The target was a DUF6950 domain-containing protein, with this sequence: MSGRFHPAVERARARWRSEPFAWGAADCIISVCDYLLDRTGIDPAAPWRGSYCTPEGAEAICLRHGAALGLMRHGMARAGFVPGEPVPGAAVVVDMFGHEITGIFLGGRQTMLRLEGRGLVDWPAPVLEAWPCA

The starting binder was an antibody Fv: VH: QVQLVQSGAEVKKPGASVKVSCKGSGYSIDRYATHWVRQAPGQRLEWIGEIIPILGPTRYNQKFKGRVTLTVDISASTAYMELSSLRSEDTAVYYCARQASFETGLDIWGQGTLVTVSS VL: DVVMTQSPLSLPVTPGEPASISCRSSQSLLYNRGYNYFNWYLQKPGQSPQLLIYGASNRFSGVPDRFSGSGSGTDFTLKISRVEAEDVGVYYCMQNFQGTGTFGQGTKVEIK

In silico complex, binder last:
């Protein structure tokens, strides 16, 4: 498994494994945007980074764009990322039990997630939208 | 195989609390959503809330917010529903049910626990 | 607050005949790429509810093929092509959109 992914994916995995979840600093959306910033030099979260530190604040930001998917679409479009097929290393929004969660696609129907309940998790979830980072 | 077994019937006075257990077997309870649903005599099914241990946050029907607490003891493979400040209208059969994925409804149900609230 | 409205609320049937139950949601349940957060359940007398149809149209494992679901968005239908005596009970539609849950009133199906 190691060496199969872009180095930025491996760095994100290490960070998500070792550092705790934190709303506004290390939640699912910010963590994926940190990965994109690391990988590409472009921060899709620039319009809202630092604007919240609570789950209520995260919900409020998402609600202004409809939901988490709407917020990601907004940030990704402003940053010039184009939606496409879910390839390994793509930023994705997935559906977990009716909840929209951002992650990094690993291939094989698996997505790397940073969750408040468990931290780093590889989870088989349907992809709602994907942004290949090439 | 996969099943949910609930604790036995309870009789409570108004103002008391009740805690119903729901033991899951044949699967990893922490990786699935567990829902709670009740049915008062002669009434429709009523959704109480959901707990998804791997995600963290619990979701409640607003009708019960402030009176209901959902928890999971992962090591015991058991979900719990606690309802406080009981009223006579809380008399119902309480069910737990599993959701395997977003594309699957509530696929496995417990047998139900009758909670009777009377003076 | 999503309201789920079933019709009819009582449905006497003759074995061997078709039956149809409708459910309307106050909000669209159609989400991303055509998935509907809509399910059908049967509660037989004295039993826990059991899943029949998920995602509006997908038959759950072990459910007889005489049961079919259709519809999208706000209007959904459950059909039983030929009712059998074991199909008696109360049928519930349910939405589970965005971390919420709401059941319809139920449709009591009984042999006349």
């Amino acid at each position: 498994m190691s060496g199969r992914f872009h180095p930025a994916v491996e760095r994100a995995r290490a960070r998500w494994r070792s550092e705790p979840f934190a709303w506004g600093a290390a939640d699912c959306i910010i963590s994926v945007c940190d990965y994109l910033l690391d990988r590409t030099g472009i921060d899709p979260a620039a319009p809202w980074r630092g604007s919240y530190c609570t789950p209520e604040g995260a919900e409020a930001i998402c609600l202004r764009h409809g939901a988490a998917l709407g917020l990601m679409r907004h940030g990704m479009a402003r940053a010039g990322f184009v939606p496409g097929e879910p390839v390994p290393g793509a930023a994705v929004v997935v559906d977990m039990f009716g909840h929209e969660i951002t992650g990094i696609f690993l291939g094989g129907r698996q997505t790397m997630l940073r969750l408040e309940g468990r931290g780093l998790v590889d989870w088989p979830a349907p992809v709602l939208e994907a942004w290949p980072c090439a | 195989q996969v099943q949910l077994v609930q604790s036995g019937a309870e009789v409570k006075k108004p103002g008391a609390s009740v805690k119903v257990s729901c033991k899951g077997s044949g699967y990893s309870i922490d990786r699935y959503a567990t829902h709670w649903v009740r049915q008062a005599p002669g009434q429709r099914l009523e959704w109480i809330g959901e707990i998804i241990p791997i995600l963290g946050p619990t979701r409640y029907n607003q009708k019960f917010k402030g009176r209901v607490t959902l928890t999971v003891d992962i090591s015991a493979s058991t979900a719990y529903m606690e309802l406080s400040s009981l009223r006579s209208e809380d008399t119902a059969v309480y069910y737990c049910a599993r959701q395997a994925s977003f594309e699957t409804g509530l696929d496995i149900w417990g047998q139900g626990t009758l909670v009777t609230v009377s003076s | 607050d999503v309201v789920m409205t079933q019709s009819p609320l009582s449905l006497p049937v003759t074995p061997g005949e078709p039956a149809s139950i409708s459910c309307r949601s106050s909000q669209s349940l159609l989400y991303n790429r055509g998935y509907n957060y809509f399910n059908w359940y049967l509660q037989k007398p004295g039993q826990s509810p059991q899943l029949l149809i998920y995602g509006a149209s997908n038959r759950f494992s072990g459910v007889p093929d005489r049961f079919s679901g259709s519809g999208s968005g706000t209007d959904f239908t459950l059909k039983i092509s030929r009712v059998e005596a074991e199909d008696v009970g109360v049928y519930y539609c349910m939405q589970n959109f965005q971390g919420t849950g709401t059941f319809g009133q139920g449709t009591k199906v009984e042999i006349k």

Every structure here was computed, and every verdict on binding came from a prediction about the interface, with nothing measured.

The first mutant was A33V in the heavy chain (HC, with LC for the light chain, each numbered sequentially). It was flagged as probably far looser than the template, meaning the best design so far. HC Ala33, in CDR-H1, had rested against the target's Phe97, a loop residue. With valine there, the complex could not be modelled reliably. Alanine's side chain is a single methyl group, so one reading is that the ring left no room for a branched residue.

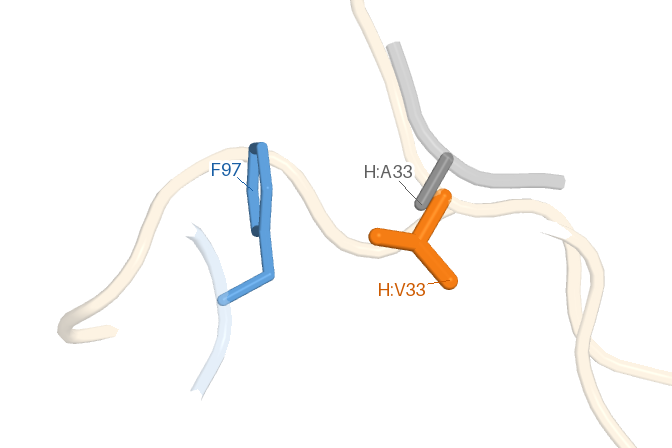
HC A33V beside target Phe97, with the old side chain in gray, the new one in orange and the target in blue. The close-ups each come from a single predicted structure, whose polar contacts are dashed; the description keeps to bonds found in a majority of the models.

HC A33F, at the same position, likely made the antibody a much looser binder than the template. Aromatic rings often stack well, and you might have pictured this one pairing with target Phe97. But stacking takes space, and alanine's contact gave way to a model with no trustworthy arrangement. Crowding was again a plausible cause.

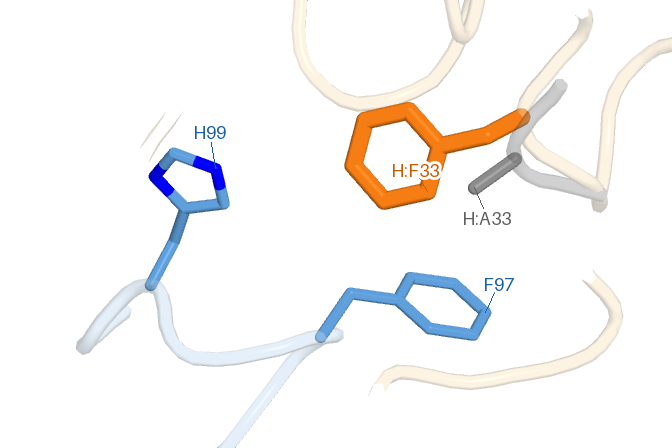
HC A33F with target Phe97 and His99.

The HC L55V mutant, in CDR-H2, was set against the template, and its predicted binding was far inferior. Leucine had nestled among the target's Met96, His99, Ile101 and Leu115, while its backbone hydrogen-bonded to that of target Gly117. Valine is hydrophobic too, but it is shorter and branches closer to the main chain, so perhaps it could not reach across that patch. There was no dependable structure in which to check.

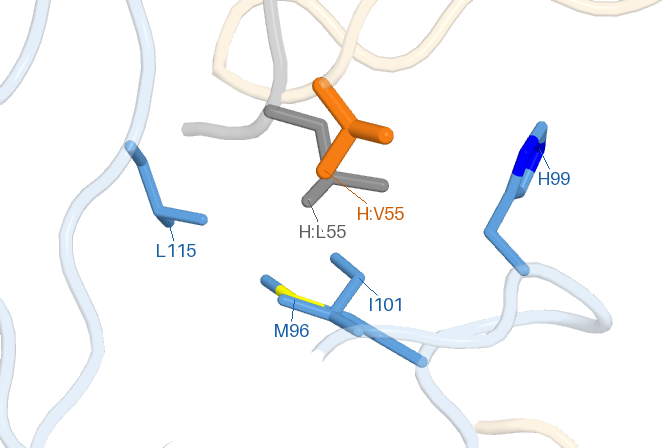
HC L55V with target Met96, His99, Ile101 and Leu115.

Over on the light chain, it seemed that LC N32D left predicted affinity lower. This CDR-L1 asparagine had lain against target Leu128, and the mutant could not be placed with any certainty. Aspartate keeps nearly the same shape while adding a negative charge. That charge may have been costly next to a hydrophobic side chain, or repelled by the target's nearby Glu129.

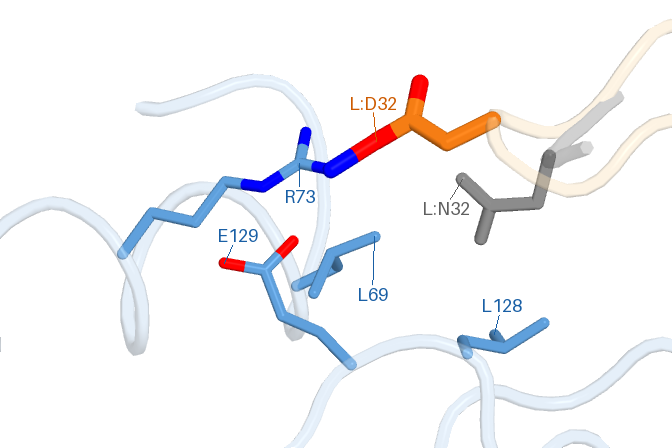
LC N32D with target Leu69, Arg73, Leu128 and Glu129.

HC Y32S, back in CDR-H1, came up as probably tighter than the template. The tyrosine had only grazed target Phe97, and the much smaller serine did the same, so the contacts did not explain the gain. The swap was carried forward, and the template now had HC Ser32.

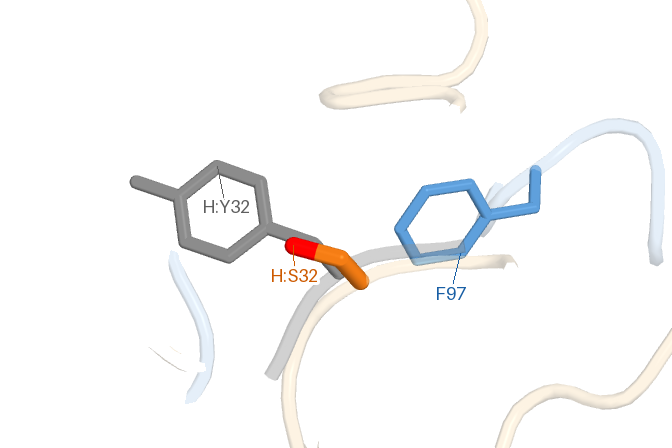
HC Y32S with target Phe97.

HC A100F, in CDR-H3, likely made the binder neither tighter nor looser. Alanine had made only glancing contact with target Phe97, and phenylalanine, for all its extra surface, did no more. Presumably the ring found room away from the target, where it had little to contribute. The template kept its alanine.

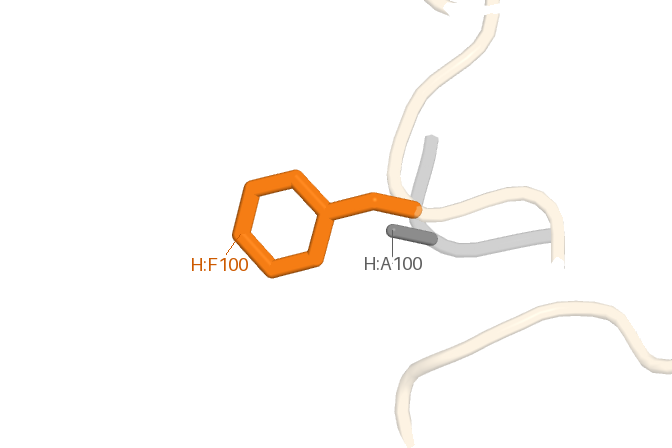
HC A100F, with no target residue close enough to be drawn.

When HC L55F was compared with the template, its modelled binding was indistinguishable. The ring kept leucine's contacts with target His99, Ile101 and Leu115 and gave up Met96, while its backbone hydrogen-bonded to those of target Glu116 and Gly117. Elsewhere, HC Ile54 gained a backbone hydrogen bond with target Arg118, LC Phe97 met target Ala67, and HC Arg59 came away from target His99. Taken with the valine result, this suggested that the position needed enough hydrophobic reach, which either leucine or phenylalanine could supply. Leucine stayed.

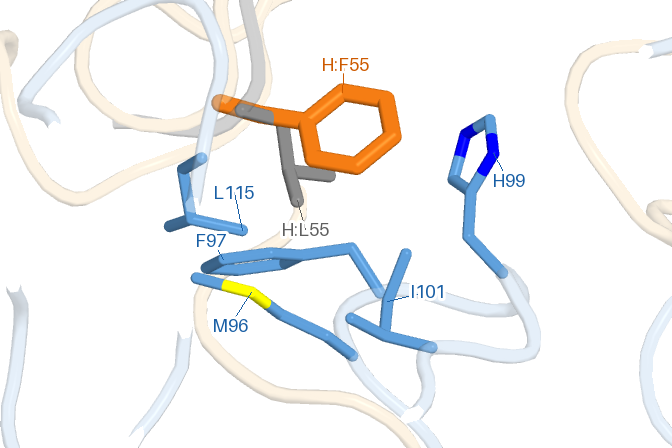
HC L55F with target Met96, Phe97, His99, Ile101 and Leu115.

One residue earlier, HC I54N appeared to leave computed affinity far lower. Isoleucine had leaned on the target's Arg118, Val121 and Trp123, all strand residues, and asparagine yielded no convincing complex. The two side chains are not far apart in size, so I would suspect polarity: an amide pays to shed its water, and a largely nonpolar surface offers little in return.

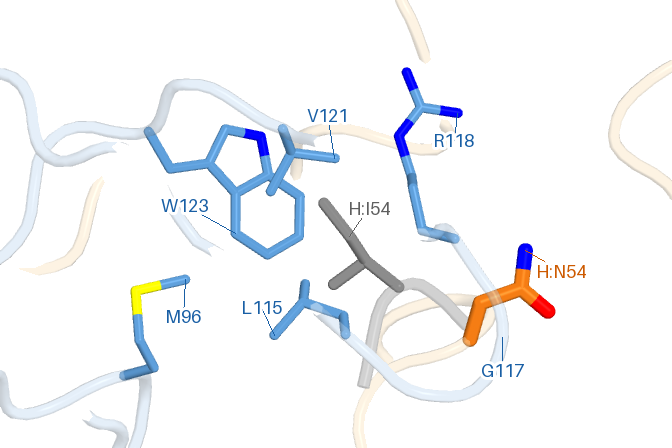
HC I54N with target residues including Leu115, Arg118, Val121 and Trp123.

LC Q98H, in CDR-L3, was flagged as probably indistinguishable from the template. Glutamine had merely brushed the target's Ala67, Gly98, His99 and Glu100. Histidine hydrogen-bonded to the backbone of target Gly98 and settled against Glu100, while HC Ile54 lost touch with target Val121. These changes may have cancelled, or the new bond may simply have replaced one to water. The swap was not kept.

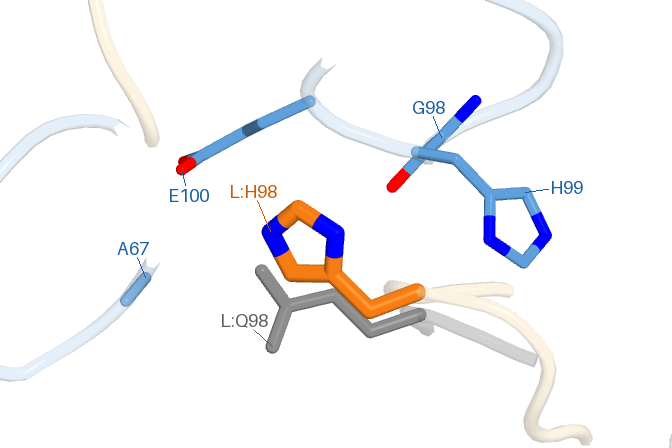
LC Q98H with target Ala67, Gly98, His99 and Glu100.

HC A33I likely produced a far looser binder than the template. Where alanine had fitted against target Phe97, isoleucine gave no reliable placement. Valine, phenylalanine and isoleucine had now all fared badly here. All are hydrophobic and larger than alanine, which pointed to a limit on size.

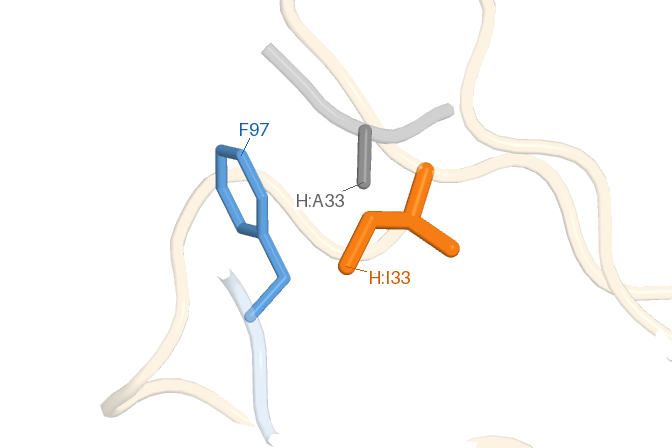
HC A33I with target Phe97.

The HC F102T mutant, in CDR-H3, was weighed against the template, and its predicted binding was far superior. Phenylalanine had lain against the target's Asp95, Phe97 and Pro126. Threonine kept that packing and added hydrogen bonds to the backbone of target Asp95 and Phe97. A small side chain with a hydroxyl can pair with exposed backbone as a phenyl ring cannot, which may be why it suited this spot.

The rest of the interface shifted too. The backbone of HC Pro53 gained a hydrogen bond to target Arg118, HC Arg59 gained one to target His99, and HC Glu103 reached target Pro126. HC Arg31 no longer sat close to the like charge of target Arg118. In exchange, HC Ile54 lacked its contact with target Val121, and HC Leu55 let go of target Leu115. HC Thr102 joined HC Ser32 in the template.

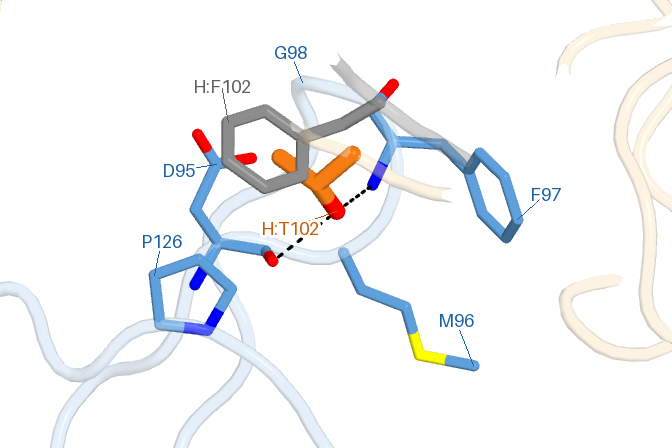
HC F102T with target Asp95, Met96, Phe97, Gly98 and Pro126.

It seemed that HC P57S, in CDR-H2, left expected affinity higher. Proline had made no lasting contact with the target, whereas serine hydrogen-bonded to target His99. HC Glu50 lost its own bond to that histidine, and HC Leu55 traded target Ile101 for Leu115. Serine may have been the better-placed partner, or removing proline may have freed the loop to settle. HC Ser57 went into the template.

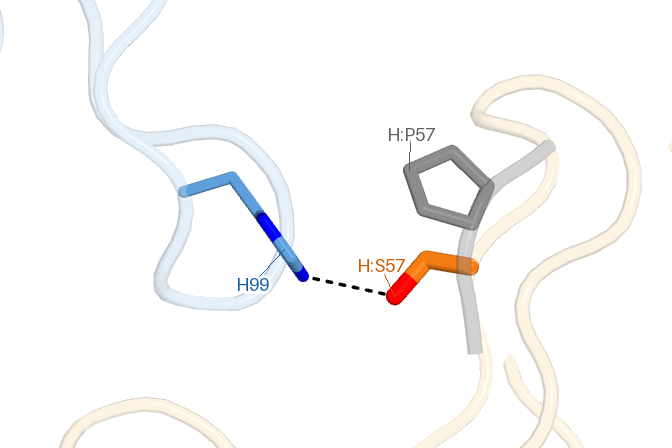
HC P57S with target His99.

HC R31K, in CDR-H1, registered as probably no different from the template. Arginine had rested on target Trp123, and lysine did likewise. Both carry a positive charge on a long hydrocarbon stem, and apparently either could serve beside that ring. Arginine was retained.

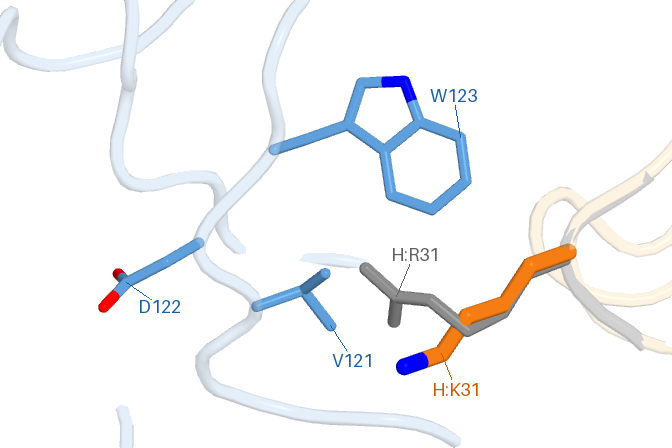
HC R31K with target Val121, Asp122 and Trp123.

LC R33Y, in CDR-L1, likely left the binder no tighter and no looser. Tyrosine preserved arginine's contacts with target Pro126 and Leu128, and it both touched and hydrogen-bonded to target Asp95. HC Ile54 also picked up target Met96. The contacts did not reveal why these additions brought no predicted benefit, and the template was unchanged.

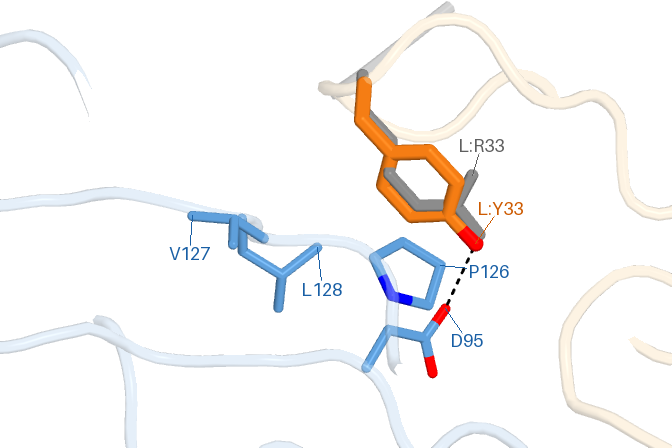
LC R33Y with target Asp95, Pro126, Val127 and Leu128.

Set beside the template, the HC I52V mutant showed much the same computed binding. Valine, a carbon shorter, still met target Phe97 as isoleucine had, and HC Arg59 gained a hydrogen bond to that target residue's backbone. This CDR-H2 position seemed to tolerate a small trim that preserved the hydrophobic contact. Isoleucine remained.

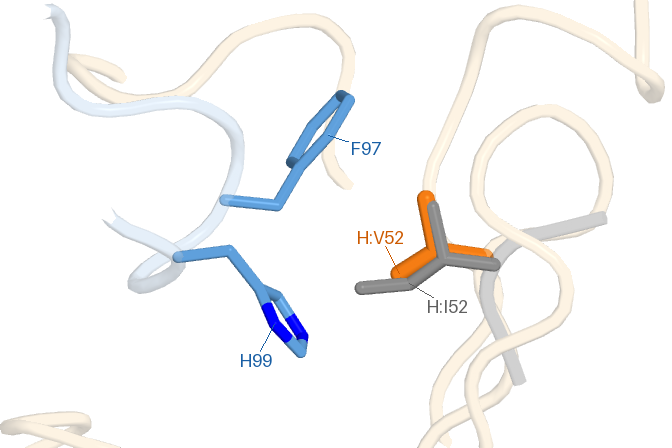
HC I52V with target Phe97 and His99.

HC P53W, next door, appeared to leave predicted affinity where it was. The backbone hydrogen bond to target Arg118 survived, and tryptophan lay against that arginine, but the salt bridge to it from HC Asp30 was lost. Meanwhile HC Arg31 hydrogen-bonded to the backbone of target Asp122, HC Ile54 contacted target Met96, and HC Thr102 picked up packing against target Phe97. The gains may have just offset the missing salt bridge, and proline stayed.

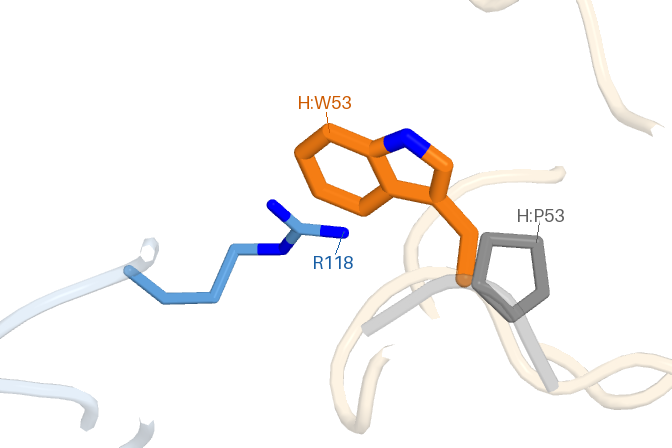
HC P53W with target Arg118.

The best design overall therefore carried HC Y32S, F102T and P57S. It was predicted to bind far better than the start, with a confidently modelled interface, and this was its sequence: VH: QVQLVQSGAEVKKPGASVKVSCKGSGYSIDRSATHWVRQAPGQRLEWIGEIIPILGSTRYNQKFKGRVTLTVDISASTAYMELSSLRSEDTAVYYCARQASTETGLDIWGQGTLVTVSS VL: DVVMTQSPLSLPVTPGEPASISCRSSQSLLYNRGYNYFNWYLQKPGQSPQLLIYGASNRFSGVPDRFSGSGSGTDFTLKISRVEAEDVGVYYCMQNFQGTGTFGQGTKVEIK

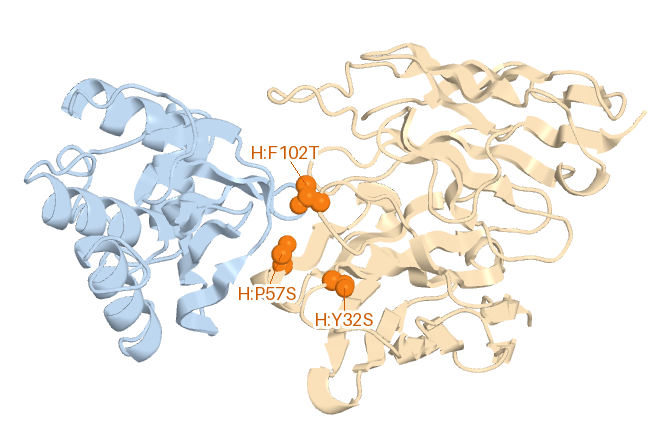
The whole final complex, with the target in pale blue, the binder in pale orange and the side chains that differ from the start as orange spheres.

So what did this target want from a binder? The predictions favored close packing around its Phe97, supplied by a tiny HC Ala33, isoleucine or valine at HC position 52, and HC Gln99. They favored hydrophobic side chains in CDR-H2, with HC Ile54 against target Arg118 and Trp123, and leucine or phenylalanine at HC position 55 against target His99 and Leu115. They also favored small hydroxyl-bearing residues: HC Thr102 for the backbone of target Asp95 and Phe97, HC Ser57 for target His99, and, for reasons unclear, HC Ser32. Around these, the final model had HC Asp30 in a salt bridge with target Arg118, and LC Tyr31 and Tyr37 hydrogen-bonded to target Glu100 and Asp95, respectively.

The predictions argued against enlarging HC Ala33, putting a polar amide at HC position 54, shortening HC Leu55, or making LC position 32 acidic. New aromatic rings never improved predicted binding where they were tried, even when they touched more of the target.